Mutating a minibinder against a Duganella guangzhouensis glycosyltransferase

Target glycosyltransferase: MPAPSFAGDFAVDWTQTNQRADVAFWGTHNDRRLKLLHFLVSKGRDVRALTGHYGQHLSAAVAQSRLCLNAHFYASGIFELARCLRPLAMGMPIVSETSNLPTLVDWRQSGIFFREYDELAASCDELLFQPELLHYSMRQTQHFLNRPDWAELTRQSMLSMVA

Starting binder: MSNIEKIKELMKKAFENPDEAAKTLQEIRKIVKENPEQKDELVEALIEELKKRFGEDVEVFKDNLEAALEMDNPLPLVLVFMVMKAQKEQR

Backbone model:
């Protein structure tokens, strides 16, 4: 289940800090994802690469970071929103690589900052150095999760599954 | 009727009666929230029903379902279903 470990390649010791990390990244790593994480670390960011964390363990680890980062496994990747659902439900700020998004809801209103791969590291810095953007993201996510039309979204979602 | 059987029947009902699905999903959330010691069993029952509709790939969403069921509002659960649908359509 857990992907090959990435932790040995980073200079960061996840077990020795009592402060929040800058960026949480979880799930399977490959060269494309590692290149991004290495770049962030080289710029001095405290990156927490979380492999083998699930459920409450993942939630607790993600909560010890200021923001969450998602990137596609492949450049042609089209969906990692499932990877973002737990942090989103927690109200965590998220920077995510953009792709084709499901059409039943406008995900751009979710509070997630969708960016092209080449812009991901700069966008993390933007949010980390401008606390108002982190707060805006969290507020937008709260608004998105509390939207009054959730019952209609449910109906439409279930109808589309029957068709 | 056991809580496991209730969860399975409610999940079937949500698919069979979309006009009442929001109410049905809220009832599922209530049962899980009121029975935290059965959470793992109830989540597995939910997954078993979803597999009948979406196949074995539903297993990868187990963490998302657990997170959604822990929240005090119903939308994360609906978002998980939207994601499952999008994944199925891309295959």

All structures here were modeled, and every effect on binding is a prediction drawn from them, not a measurement.

The first step combined P18F and L79E, and the predicted outcome was a large loss of binding. The binder's loop residue Pro18 had rested on target Met158 and Leu159, and its Leu79, in helix 5, on target Leu85 and Trp107. The variant could not be placed reliably. Burying a charge among hydrophobic residues was probably costly, though the two mutations were not separated.

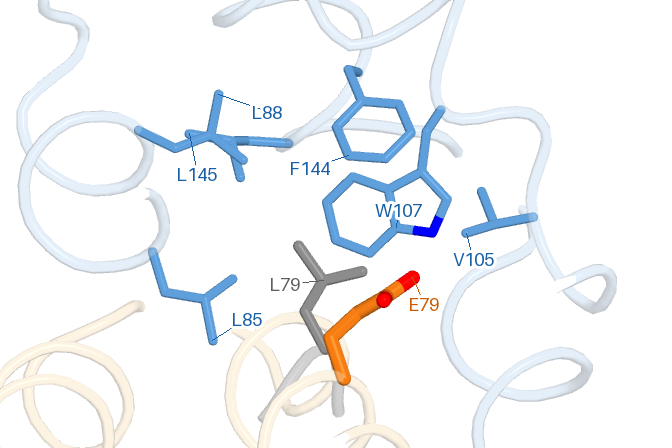
L79E near target Leu85 and Trp107, with the variant laid onto the earlier pose (old side chain gray, new orange, target residues blue). In every panel, a dashed line is a polar contact in that particular model; some don't hold up in repeat predictions, and the text doesn't count them.

Carrying A86E, the binder was essentially unchanged in predicted binding. In helix 5, Ala86 had only grazed target Pro102. Glutamate packed against it, but the salt bridge from binder Asp63 to target Arg86 disappeared, perhaps offsetting that contact. The starting binder remained the working design.

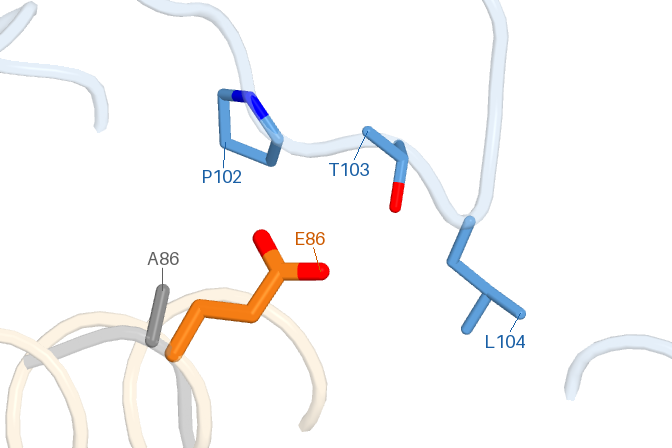
A86E beside target Pro102, Thr103 and Leu104.

The A21L variant was compared with the working design, and its modeled binding was judged far worse. Ala21, in helix 2, had sat against target Met158. With leucine no dependable pose emerged, suggesting that only a small side chain fitted there.

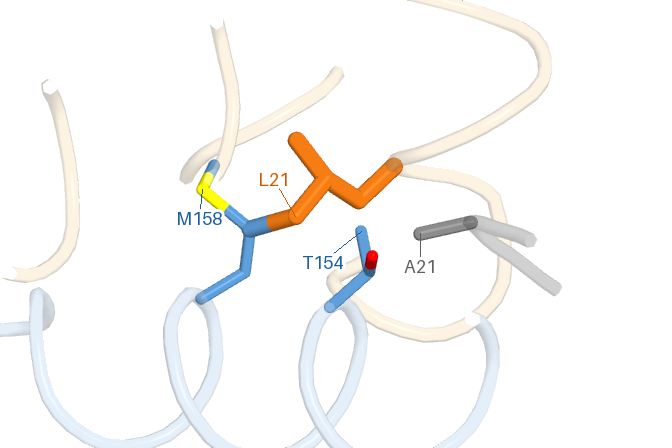
A21L with target Thr154 and Met158.

The predicted outcome of M71F was a gain in binding. Met71, in the loop before helix 5, had contacted target Ala89, whereas phenylalanine also reached Leu85, Leu88 and Leu145. The broad, rigid ring seemed to cover this hydrophobic patch better than a flexible chain. The variant became the working design.

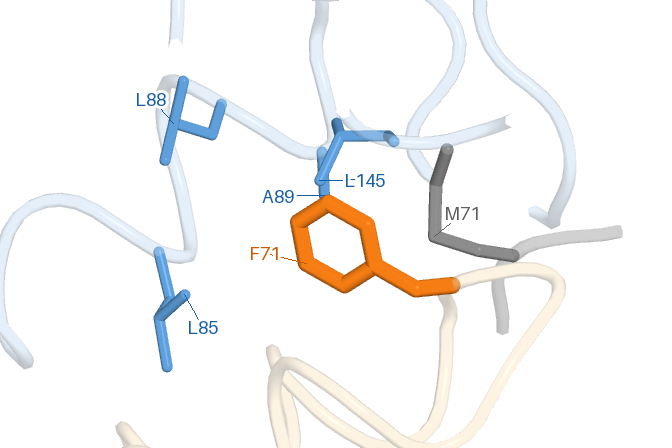
M71F among target Leu85, Leu88, Ala89 and Leu145.

With N73M, the binder's expected binding was impaired. Asn73, in the same loop, had hydrogen-bonded to the backbone of target Leu145 and touched Trp150. Methionine packed on that leucine but could not form the bond, and binder Phe71 lost target Leu88 and Leu145. The amide probably helped anchor the loop.

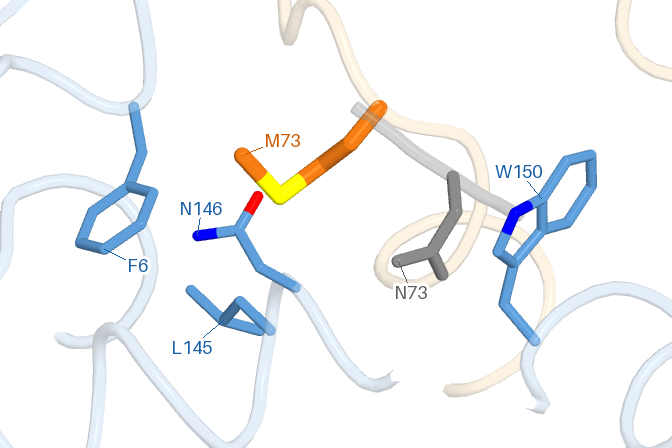
N73M near target Leu145 and Trp150.

Next came P74W, whose computed binding was judged far worse. The loop's Pro74 had lain against target Trp150 and Thr154. Tryptophan met target Leu145 instead, and the binder shifted. A compact residue that stiffened the backbone apparently suited this spot better than a bulky one.

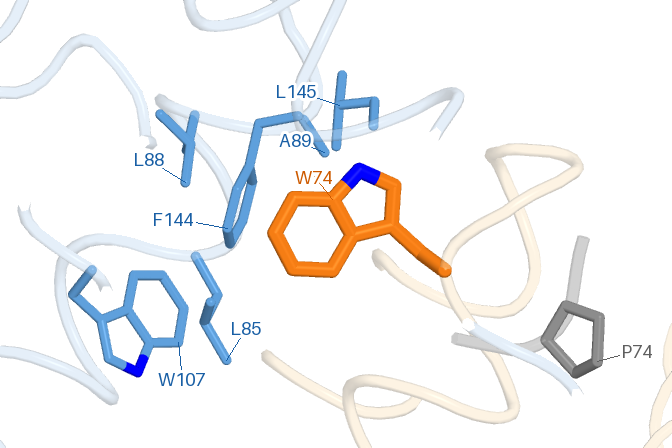
P74W near target Phe144 and Leu145, with the old binder laid onto the new pose.

The outcome of F15M was a predicted loss of binding. Phe15, in helix 1, had packed on target Met158 and Val162, which methionine hardly reached. The slimmer side chain likely left that nonpolar surface poorly covered.

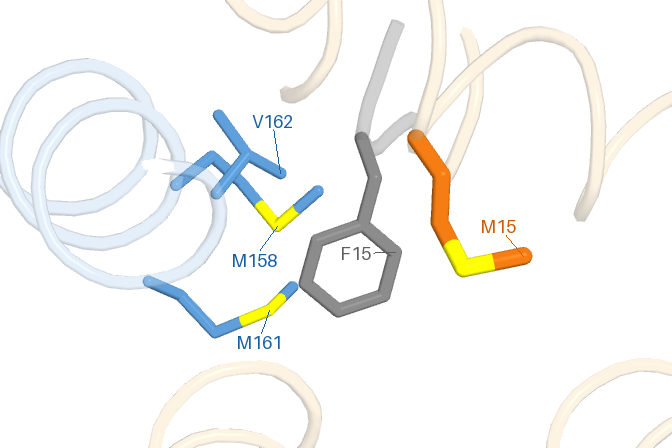
F15M with target Met158, Met161 and Val162.

Carrying V83I and Q87M, both in helix 5, the binder improved in modeled binding. Isoleucine kept valine's contact with target Ala82 and extended to Leu101, while neither residue at binder position 87 held a consistent contact. The extra nonpolar reach was a plausible cause, but neither mutation was tried alone. Both entered the working design.

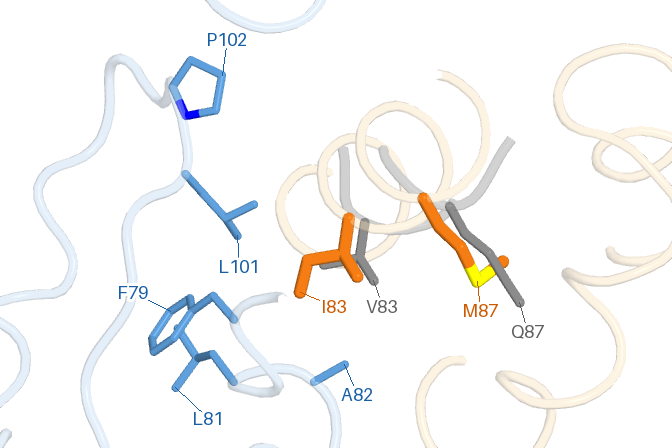
V83I and Q87M near target Phe79, Ala82 and Leu101.

The variant with L75F and L79I, also in helix 5, was judged worse in predicted binding. Leu75 had packed on target Arg147, Trp150 and Leu153, while phenylalanine touched Val105 and Leu153. Leu79 had spanned target Leu81, Leu85 and Trp107, but isoleucine, which branches closer to the backbone, kept only Trp107. Either change of shape could have spoiled the fit.

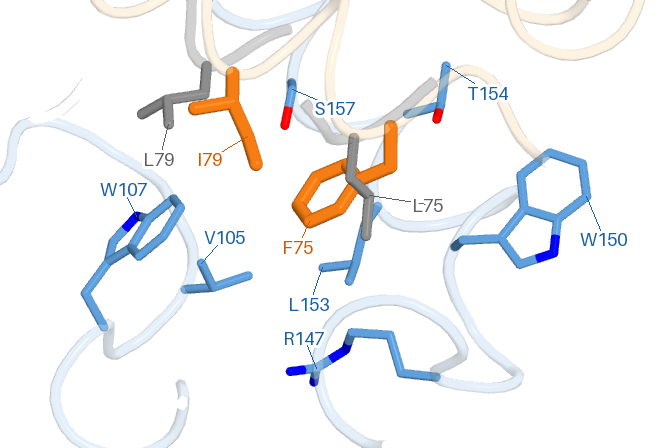
L75F and L79I among target Val105, Trp107, Trp150 and Leu153.

For L75F alone, the computed outcome was again a loss of binding. The ring retained target Trp150 and Leu153 and traded Arg147 for Val105, while binder Gln26 came away from target Trp150. Phenylalanine was thus unfavorable even without L79I, possibly because it fitted the site less well than leucine.

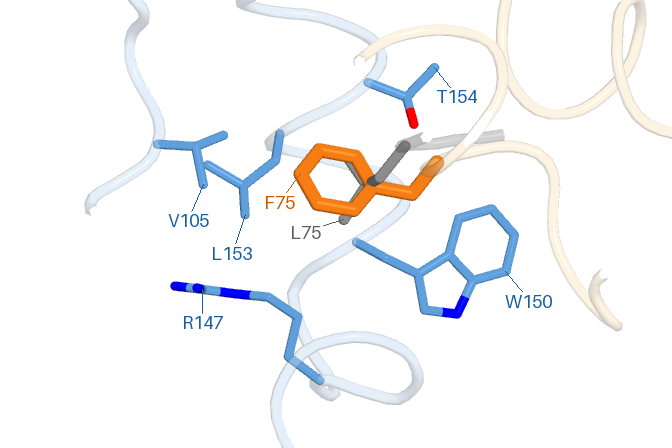
L75F with target Val105, Arg147, Trp150 and Leu153.

With L25R, predicted binding was severely impaired. Leu25, in helix 2, had only brushed target Thr154 and Met158. Arginine found no stable partner, the pose moved, and binder Ala22 and Gln26 lost target Thr154 and Trp150, respectively. Leucine may have mattered chiefly by fitting the space and keeping this helix seated.

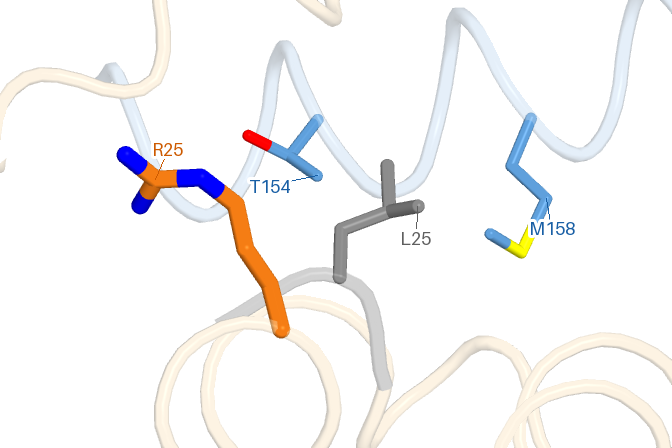
L25R beside target Thr154 and Met158.

The A68L variant's expected binding was judged worse. At this helix 4 position, alanine and leucine alike made only marginal contact with target Leu85, but binder Ala67 and Phe71 both lost that residue in the variant. The added bulk seemed to disturb its neighbors.

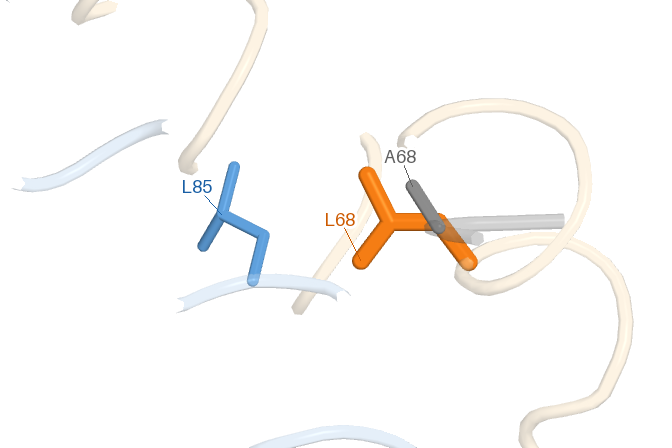
A68L near target Leu85.

The predicted outcome of D63E, in helix 4, was no real change in binding. Like aspartate, glutamate packed on target Tyr54, hydrogen-bonded to the Gly55 backbone and formed a salt bridge with Arg86. The carboxylate appeared to matter more than side-chain length. The working design kept Asp63.

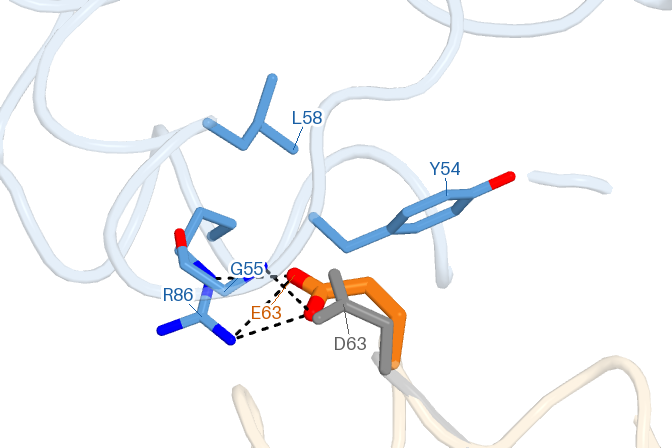
D63E with target Tyr54, Gly55 and Arg86.

Carrying L25F and P74D, the binder was greatly impaired in modeled binding. Phe25 pressed on target Thr154 and Met158, which leucine had only skimmed. Asp74 kept proline's contact with target Trp150 but lost Thr154, and the pose shifted. Crowding at the first position or loss of proline's rigidity at the second could have been responsible.

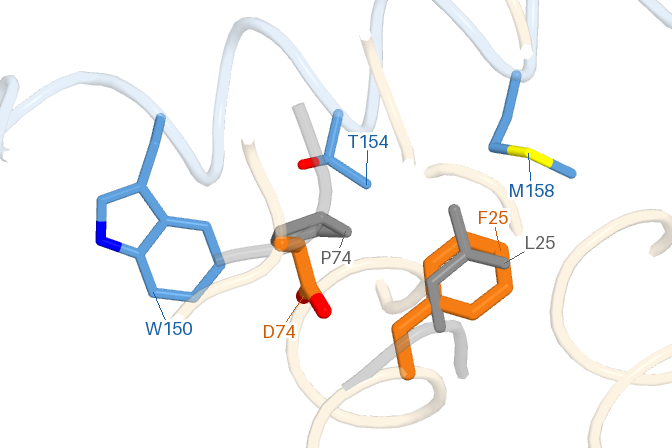
L25F and P74D near target Trp150, Thr154 and Met158.

V80A was then evaluated, and its predicted binding was judged worse. Neither valine nor alanine at this helix 5 position did more than graze target Leu85, so direct contacts explained little. Binder Phe71 lost target Leu85 and Leu88, suggesting that valine had supported the surrounding packing.

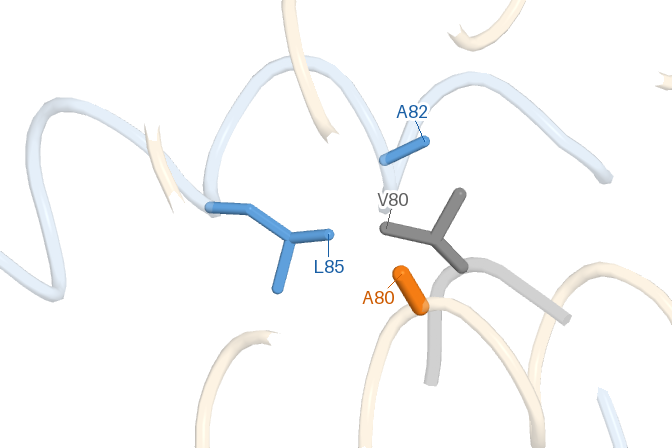
V80A near target Ala82 and Leu85.

The outcome of L75T was a computed loss of binding. Threonine touched target Leu145 and hydrogen-bonded to its backbone, but gave up leucine's contacts with target Arg147, Trp150 and Leu153. The new bond apparently did not repay the lost packing. With the larger phenylalanine also disfavored, leucine's size and shape seemed the best match.

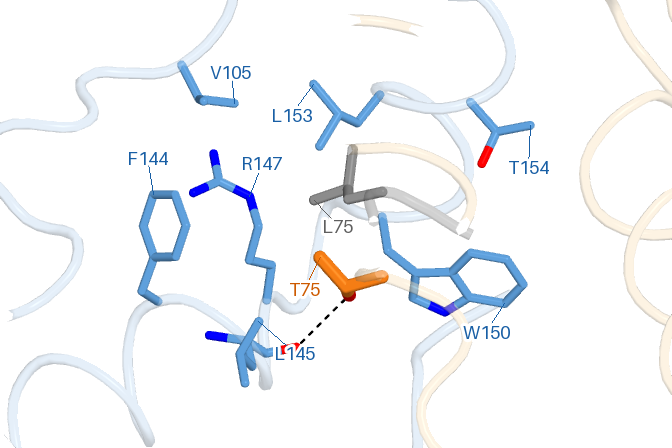
L75T among target Leu145, Arg147, Trp150 and Leu153.

With P76L, the binder was improved in predicted binding. Pro76, near the start of helix 5, had touched target Leu85, whereas leucine reached Ala89 and Leu145. The pose shifted, bringing binder Phe15, Ala22 and Leu25 against target Met161, Trp150 and Thr154, respectively, although binder Asp63 lost target Tyr54. The longer nonpolar side chain probably filled the patch beside binder Phe71 more fully. The mutation was kept.

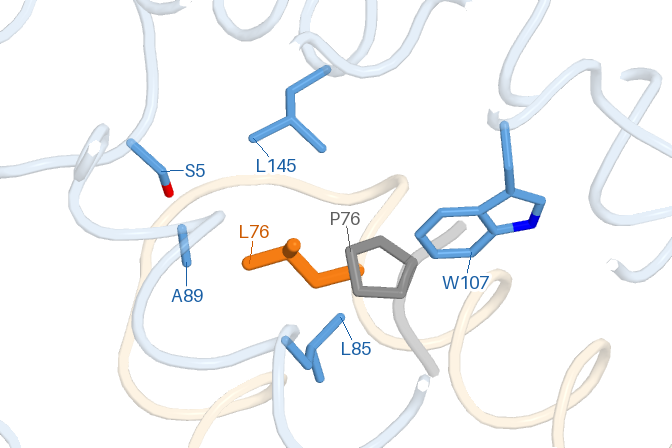
P76L with target Leu85, Ala89 and Leu145.

The best design overall carried M71F, P76L, V83I and Q87M. Its interface was modeled with confidence, and its predicted binding was far better than that of the starting binder.

Final binder: MSNIEKIKELMKKAFENPDEAAKTLQEIRKIVKENPEQKDELVEALIEELKKRFGEDVEVFKDNLEAALEFDNPLLLVLVFMIMKAMKEQR

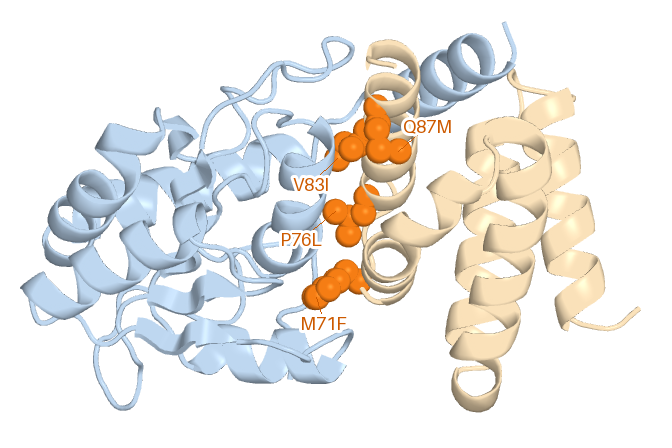
The final complex, with the target pale blue, the binder pale orange and side chains that differ from the start as orange spheres.

For this target, the predictions favored a mostly hydrophobic binding face with closely matched side chains. Binder Phe71 and Leu76 covered the patch around target Ala89 and Leu145. Leucine was preferred at binder position 75, against target Trp150, and was retained at 79, against target Leu85 and Trp107, with Ile83 beside target Ala82. Along the target helix from Trp150 to Val162, the models favored an aromatic ring at binder position 15, a small residue at 21, leucine at 25 and proline at 74.

The favored polar groups had specific partners: an amide at binder position 73 for the backbone of target Leu145, and either acidic residue at 63 for target Gly55 and Arg86. The predictions argued against extra bulk at binder positions 21, 68, 74 and 75, smaller side chains at 15, 75 and 80, and charges facing nonpolar surfaces.